Mutating a minibinder against a PIN domain-containing protein

The target was a PIN domain-containing protein from Bacteroidota.

Target sequence: MRHLFLDTNVLIDFLADRKPFSIDAAKLFNHALNKKATIYLATVSYNNIYYIIRQTSSHADAINILSELQDWTEAIDVSKEVIRQALKSDFRDFEDAIQYHCAKALPIIDCIVTRDTKDFRTSSIPTMTPREALTLIDNTSQT

Starting binder sequence: GPEEEFKRFIREYLSEEEVEKILRRLEKNPRFLERMARALAEGDEDQLRVLARMALGKELMEKIAEAFRKRKAR

Predicted starting complex, target first:
């Protein structure tokens, strides 16, 4: 069982079908559905996902999708401590700092999954593209 | 096209009640309808399951996956 923290962009790639990135993102969700991985996200990602879905769907649809997302993924709270750590960190993007400190707060997390690993280059947690994370999961399933 | 084939597929294998529920939900999610229709056309059960789970919930996802397997088997 692998424990994957997905950054907001990977989540949106799947949910909003942002090609070509949506293909590998969807495969990560398939592994979660099949209990080969657990997907984690920061609670702040819910806001971002909601407004992206609302660009093409109703409020009710966005709520339904987010409710399903909640049912089969694990959300990590953006606590006061996460914010305090993010404010002290050396990330260029503040949201990336928040997500990193959410992932760091939960030691079971195997890696941070992002389209561009350079965004998390200072991470003490392994950082992978969706393709690399898929390879990690496939190798674990064989063991 | 692919969306019409998807609607024909669920009508052939699922109850009228299930079909009505699926179409009502997907009417509000045109991106998911398009994606599910393409997954069906490509024979991609994994993607069909993931999309159905996210758009329709676990119960309807399982019914669609079973229907897909039945169609594939005949």
């Amino acid at each position: 069982m692998r424990h994957l923290f997905l950054d907001t962009n990977v989540l949106i790639d799947f949910l909003a079908d942002r090609k070509p990135f949506s293909i590998d993102a969807a495969k990560l969700f398939n592994h979660a559905l099949n209990k080969k991985a657990t997907i984690y996200l920061a609670t702040v990602s819910y806001n971002n996902i909601y407004y992206i879905i609302r660009q093409t769907s109703s409020h009710a649809d966005a709520i339904n999708i987010l409710s399903e997302l909640q049912d089969w993924t694990e959300a990590i709270d953006v606590s006061k401590e996460v914010i305090r750590q993010a404010l002290k960190s050396d990330f260029r993007d503040f949201e990336d700092a928040i997500q990193y400190h959410c992932a760091k707060a939960l030691p079971i997390i195997d890696c941070i999954v992002t389209r561009d690993t350079k965004d998390f280059r200072t991470s003490s947690i392994p950082t992978m593209t969706p393709r690399e994370a898929l390879t990690l999961i496939d190798n674990t399933s064989q063991t | 096209g692919p969306e019409e084939e998807f609607k024909r597929f669920i009508r052939e294998y699922l109850s009228e009640e299930e079909v009505e529920k699926i179409l009502r939900r997907l009417e509000k999610n045109p991106r998911f309808l398009e994606r599910m229709a393409r997954a069906l056309a490509e024979g991609d059960e994994d993607q069909l399951r993931v999309l159905a789970r996210m758009a329709l919930g676990k119960e309807l996802m399982e019914k669609i996956a079973e229907a897909f397997r039945k169609r594939k088997a005949r």

Every structure and binding outcome described here was predicted by computation rather than measured.

In the first trial, the binder acquired Lys28Arg and Arg35Asn, and the complex was predicted to be far less stable. No reliable binding mode emerged, and both mutations were dropped. Binder Arg35 had hydrogen-bonded to the backbone of target Phe14 and formed a salt bridge with target Asp17. A short, neutral asparagine probably could not do both.

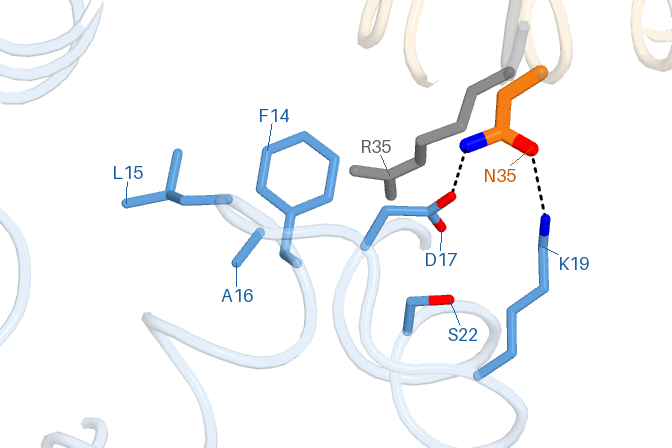
Arg35Asn, with the old side chain gray, the new one orange, and target residues including Phe14 and Asp17 blue. In every panel, a dashed line is a polar contact in that particular model; only those that persist from model to model count as bonds in the text.

The Arg31Asp and Arg53Pro variant looked, in prediction, like a far worse binder than the best design so far, and could not be placed with confidence. Binder Arg31 had only grazed target Thr56, but Arg53 had lain against the target's Leu33 and Trp72 and paired with its Glu68. Proline would forfeit those contacts and probably distort the binder's fourth helix.

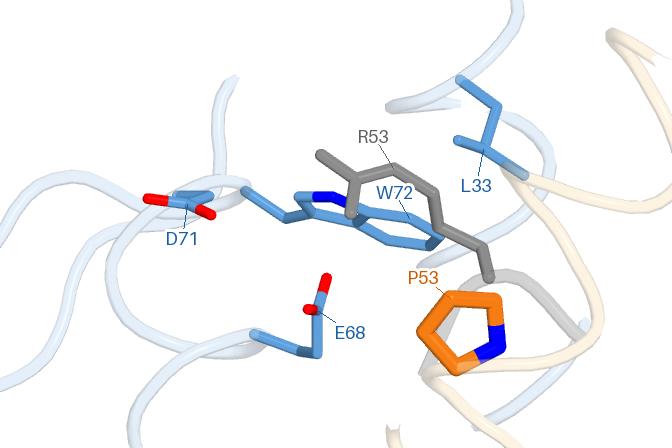
Arg53Pro beside target Leu33, Glu68, Asp71 and Trp72.

With Met54Tyr and Met61Phe, the modelled complex seemed far more loosely bound, and its arrangement was uncertain. Binder Met54 had occupied a hydrophobic patch formed by target Phe14, Leu15, Phe29, Ile65, Leu69 and Trp72, while binder Met61 had rested on target Leu33. Rigid rings may have fitted poorly where flexible methionines had sat.

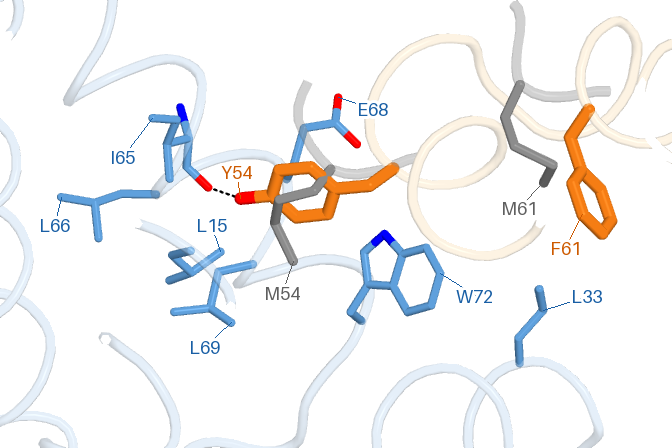
Met54Tyr and Met61Phe near target Leu33, Ile65, Leu69 and Trp72.

Taken together, Met36Leu, Asp46Glu, Met54Phe and Met61Lys appeared to disfavor predicted binding. Phe54 kept most of the hydrophobic patch but exchanged target Ile65 for Glu68, and Lys61 lost target Leu33. Glu46 still met target Asn30, and binder position 36 had no lasting contact before or after. The lost hydrophobic packing was a plausible cause, though no mutation was isolated.

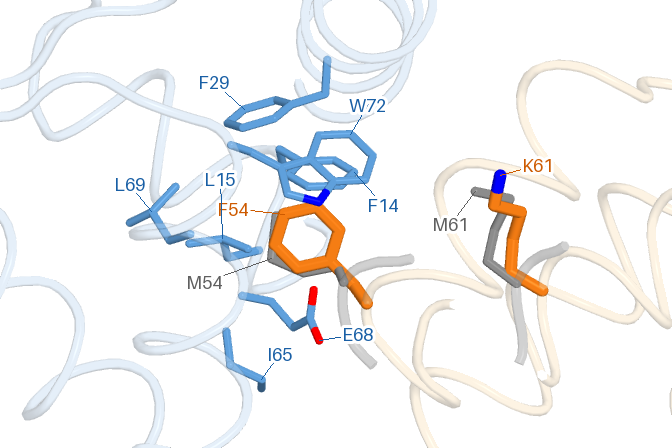
Met54Phe and Met61Lys with target Phe14, Ile65, Glu68 and Trp72.

Once the binder acquired Asn29His and Asp46Glu, the complex was expected to be less stable. In a binder loop, His29 turned glancing contacts with target Asp61 and Ile65 into packing, while Glu46, in the fourth helix, added a hydrogen bond to target Asn30. However, binder Met54 lost target Leu69, which may have outweighed these gains.

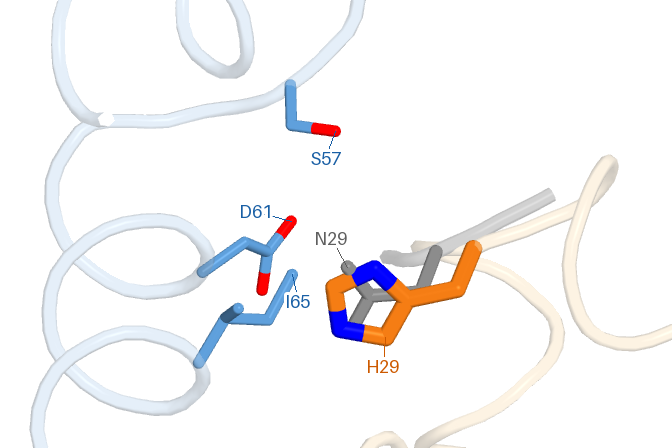
Asn29His beside target Ser57, Asp61 and Ile65.

The variant carrying Phe32Tyr, Asp46Asn, Val50Met and Arg53Tyr was predicted to be a far worse binder, with no dependable placement. Binder Val50 had nestled against target Phe14, Phe29 and Asn30, where methionine may have been too long, and Tyr53 could not retain the salt bridge to target Glu68. These effects could not be separated from those of the other two mutations.

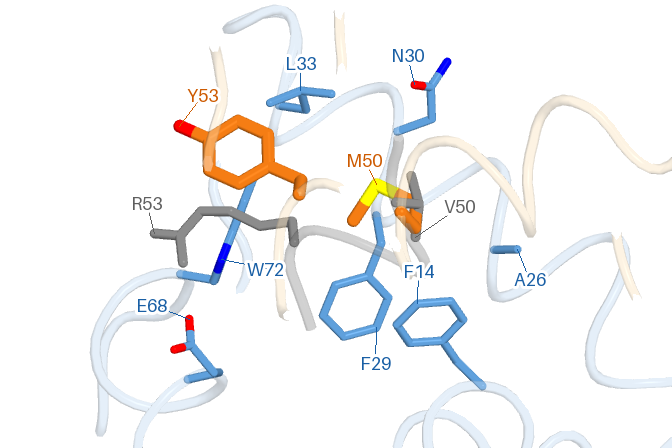
Val50Met and Arg53Tyr among target Phe14, Phe29, Asn30, Glu68 and Trp72.

With Arg35Asn and Asp46His, the computed complex seemed much looser and had no settled geometry. The mutations removed both the arginine that paired with target Asp17 and the aspartate that lay against target Asn30. Arg35Asn had now appeared in two large losses, which suggested that the arginine mattered.

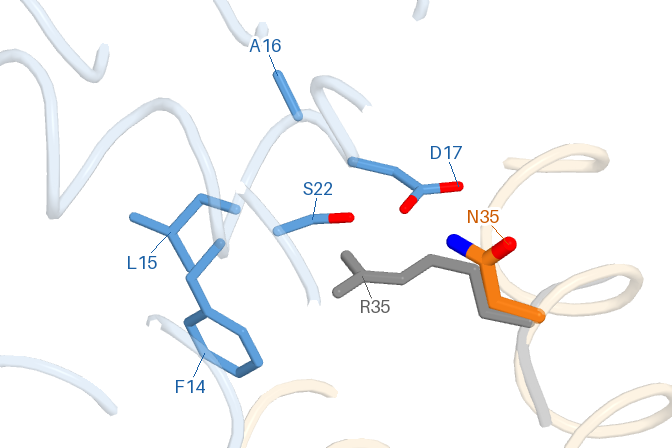
Arg35Asn, laid onto the earlier design's pose, near target Phe14 and Asp17.

As a group, Lys28Arg, Arg31Asp, Phe32Gln and Arg35Val appeared to disfavor binding strongly in the prediction, leaving the binder's position unresolved. Valine could supply neither the charge nor the side-chain hydrogen bond of binder Arg35. Gln32 also put a polar group where phenylalanine had brushed target Leu15 and Ile65, possibly adding to the loss.

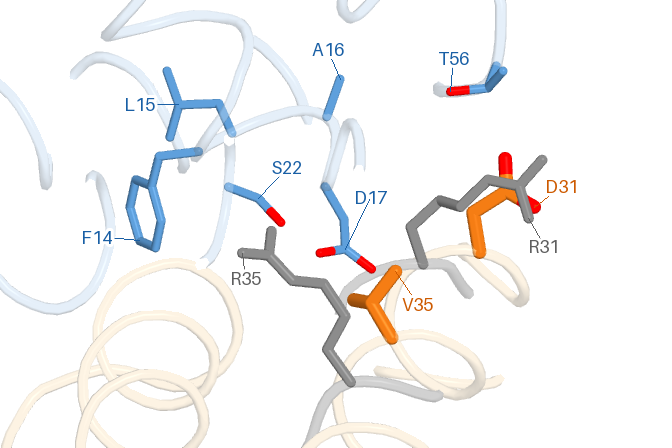
Arg35Val and Arg31Asp with target Phe14, Asp17 and Thr56.

When the binder took on Lys28Asn and Gly57Tyr, the complex was predicted to be far less stable, and no trustworthy structure resulted. Binder Lys28 had leaned on target Asp61, an acidic neighbor likely to prefer a long, positive side chain. Binder Gly57 had scarcely reached target Glu68, but its loop may have needed glycine's flexibility.

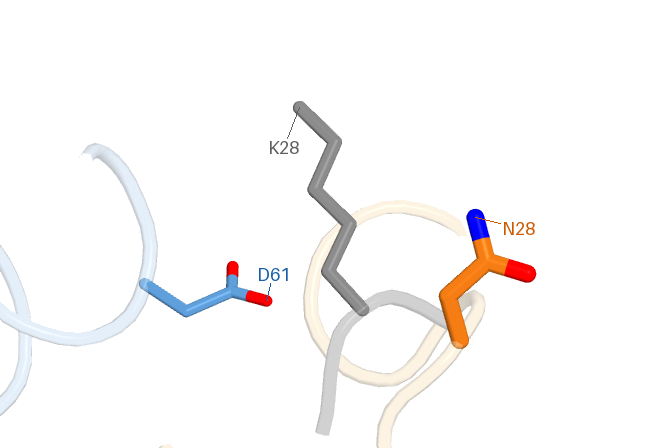
Lys28Asn, laid onto the earlier design's pose, beside target Asp61.

The Asn29His and Arg49Ser variant looked like a worse binder in the model. His29 again packed against target Asp61 and Ile65, and now hydrogen-bonded to target Ser57. The short Ser49, however, lost arginine's hydrogen bond to target Asn34 and hardly reached target Leu33, which may have cost more than the loop gained.

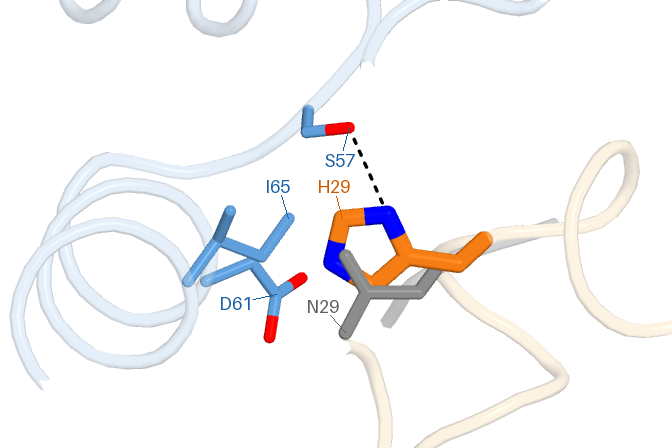
Asn29His with target Ser57, Asp61 and Ile65.

With Arg49Lys and Lys58Thr, the predicted complex seemed more loosely bound. Lys49 stayed against target Leu33 without bonding to target Asn34, and Thr58 gave up a faint contact with target Glu68. Binder Arg31 gained a hydrogen bond to the backbone of target Ala16, and binder Val50 reached target Trp72, but these apparently did not compensate.

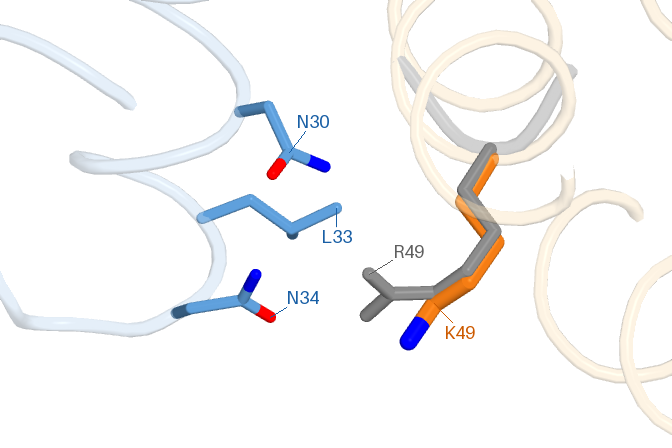
Arg49Lys beside target Asn30, Leu33 and Asn34.

In combination, Arg31Val, Arg35Gln, Arg49Lys and Met54Gln were computed to disfavor binding heavily, and gave no convincing pose. Gln35 lacked the charge to pair with target Asp17, while Gln54 offered a polar amide to the target's hydrophobic patch. Either could have accounted for much of the loss.

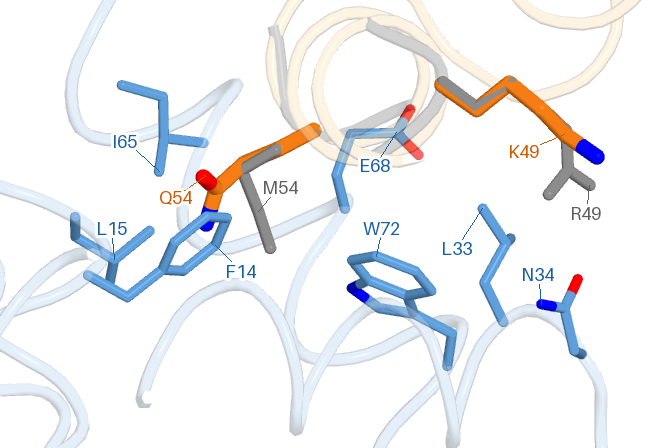
Met54Gln and Arg49Lys, laid onto the earlier design's pose, near target Phe14, Leu33, Asn34 and Trp72.

Given Arg49Tyr and Lys58Tyr, the complex was expected to be less stable, so the starting sequence remained the best design so far. Tyr49 lost the hydrogen bond to target Asn34 and only skimmed target Leu33, while Tyr58 stayed at the margin of target Glu68. Binder Arg31 again bonded to the backbone of target Ala16, apparently too little to replace Arg49's contacts.

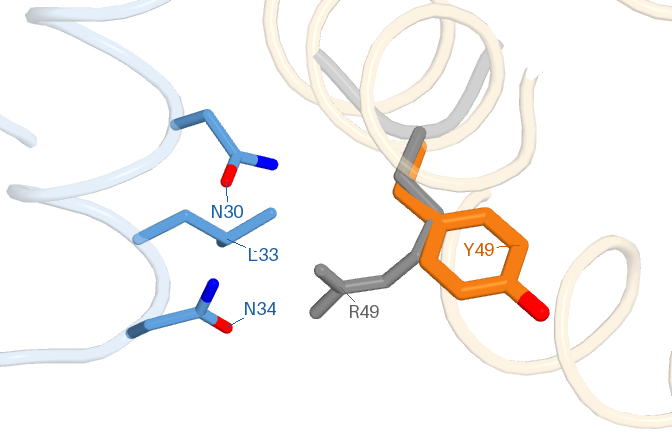
Arg49Tyr beside target Asn30, Leu33 and Asn34.

The Lys28Arg, Asn29Leu, Arg38Lys and Glu66Lys variant looked, in prediction, like a better binder, and all four mutations were carried forward. Arg28 added a salt bridge with target Asp61, and Leu29 settled against target Ile65, which asparagine had merely brushed. Binder Val50 traded target Phe14 for Trp72. Binder positions 38 and 66 made no persistent contact, so the new charge pair and hydrophobic packing were the likelier contributors, though neither was tested alone.

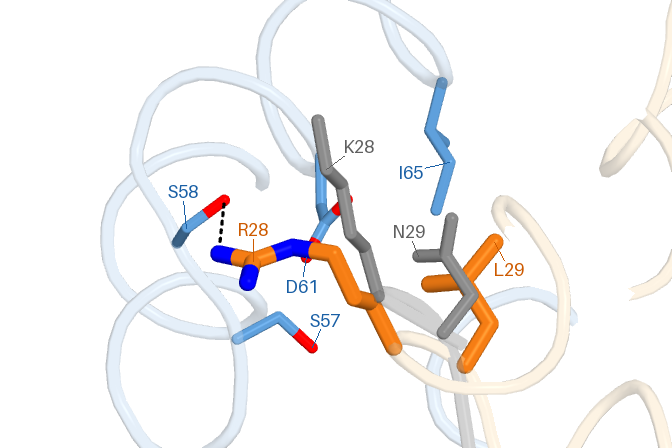
Lys28Arg and Asn29Leu with target Ser57, Asp61 and Ile65.

With Met54Leu and Glu62Arg added, the modelled complex seemed more tightly bound, and this became the best design so far. Leu54 covered less of the patch than methionine, retaining target Ile65, Leu69 and Trp72, and Arg62 did not steadily engage the target. Binder Val50 regained target Phe14 while leaving target Asn30, and binder Arg35 added a hydrogen bond to the backbone of target Leu15. Leucine may have let the helices seat better, even though binder Lys38 approached the like-charged target Lys19, but Glu62Arg could also have contributed.

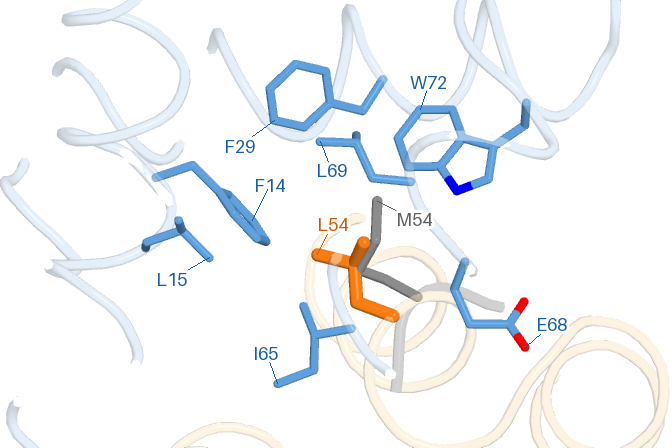
Met54Leu among target Phe14, Leu15, Phe29, Ile65, Leu69 and Trp72.

Taken as a pair, Arg31Lys and Arg35Leu appeared to disfavor predicted binding and were not kept. The binder's two arginines had held the target backbone from Phe14 to Ala16, with Arg35 also pairing with target Asp17. The variant bound in a different pose, with Lys31 meeting target Asn30, Leu33 and Asn34, and Leu35 on target Leu33. This suggested that the arginines had helped orient the binder.

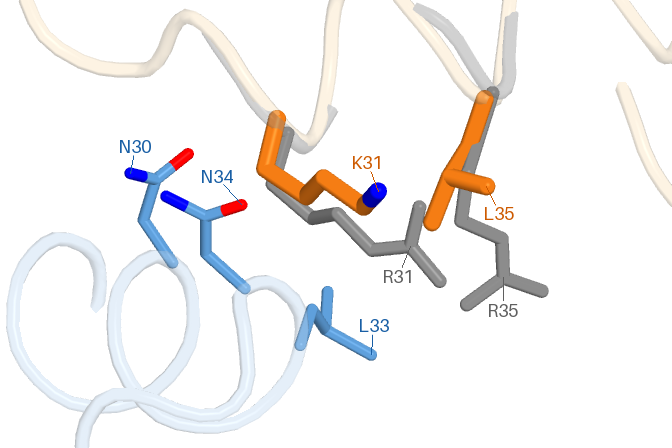
Arg31Lys and Arg35Leu, with the old binder laid onto the new pose, near target Asn30, Leu33 and Asn34.

After the binder acquired Arg49Lys and Leu51Pro, the complex was predicted to be far less stable, and both were discarded. Lys49 kept the hydrogen bond to target Asn34 but moved from target Asn30 to Leu33, while binder Val50 picked up target Asn30. Pro51 lost leucine's contact with target Phe14 and probably disturbed the fourth helix, which carried much of the interface.

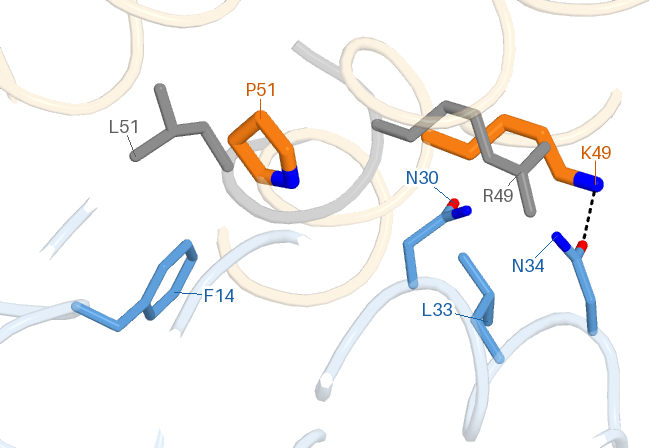
Arg49Lys and Leu51Pro with target Phe14, Asn30, Leu33 and Asn34.

The best design overall combined Lys28Arg, Asn29Leu, Arg38Lys, Met54Leu, Glu62Arg and Glu66Lys. It was predicted to bind far better than the starting design, with a confidently modelled interface.

Final binder sequence: GPEEEFKRFIREYLSEEEVEKILRRLERLPRFLERMAKALAEGDEDQLRVLARLALGKELMRKIAKAFRKRKAR

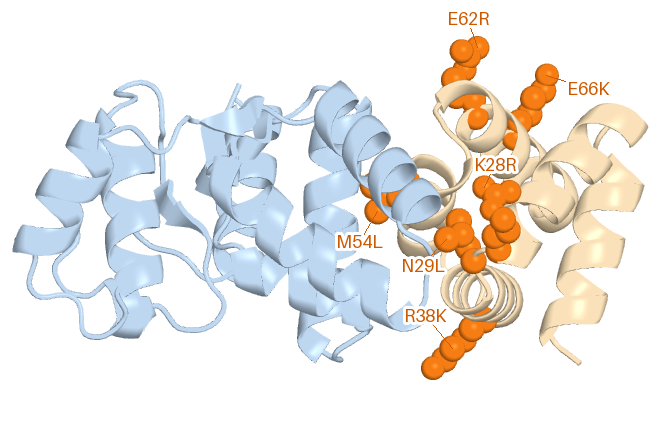
The whole final complex, with the target pale blue, the binder pale orange, and side chains that differ from the start as orange spheres.

The predictions favored a hydrophobic center of moderate-sized aliphatic side chains: binder Leu54 against target Ile65, Leu69 and Trp72, binder Val50 against target Phe14, Ala26 and Phe29, and binder Leu51 against target Phe14. Binder Leu29 and Phe32 extended this surface over target Ile65.

Around that center they favored binder arginines: Arg28 for target Asp61, Arg31 and Arg35 for the target stretch from Phe14 to Asp17, Arg49 for target Asn30 and Asn34, and Arg53 for target Glu68 and Asp71. Binder Asp46 added polar contacts with target Lys27 and Asn30, and binder Gln47 with the backbone of target Ser22.

The predictions went against variants that replaced binder Arg35, Arg49 or Arg53, put proline in the fourth helix, or carried histidine at position 29 or an aromatic or polar residue at position 54. Because mutations always came in groups, each of these preferences remained an inference.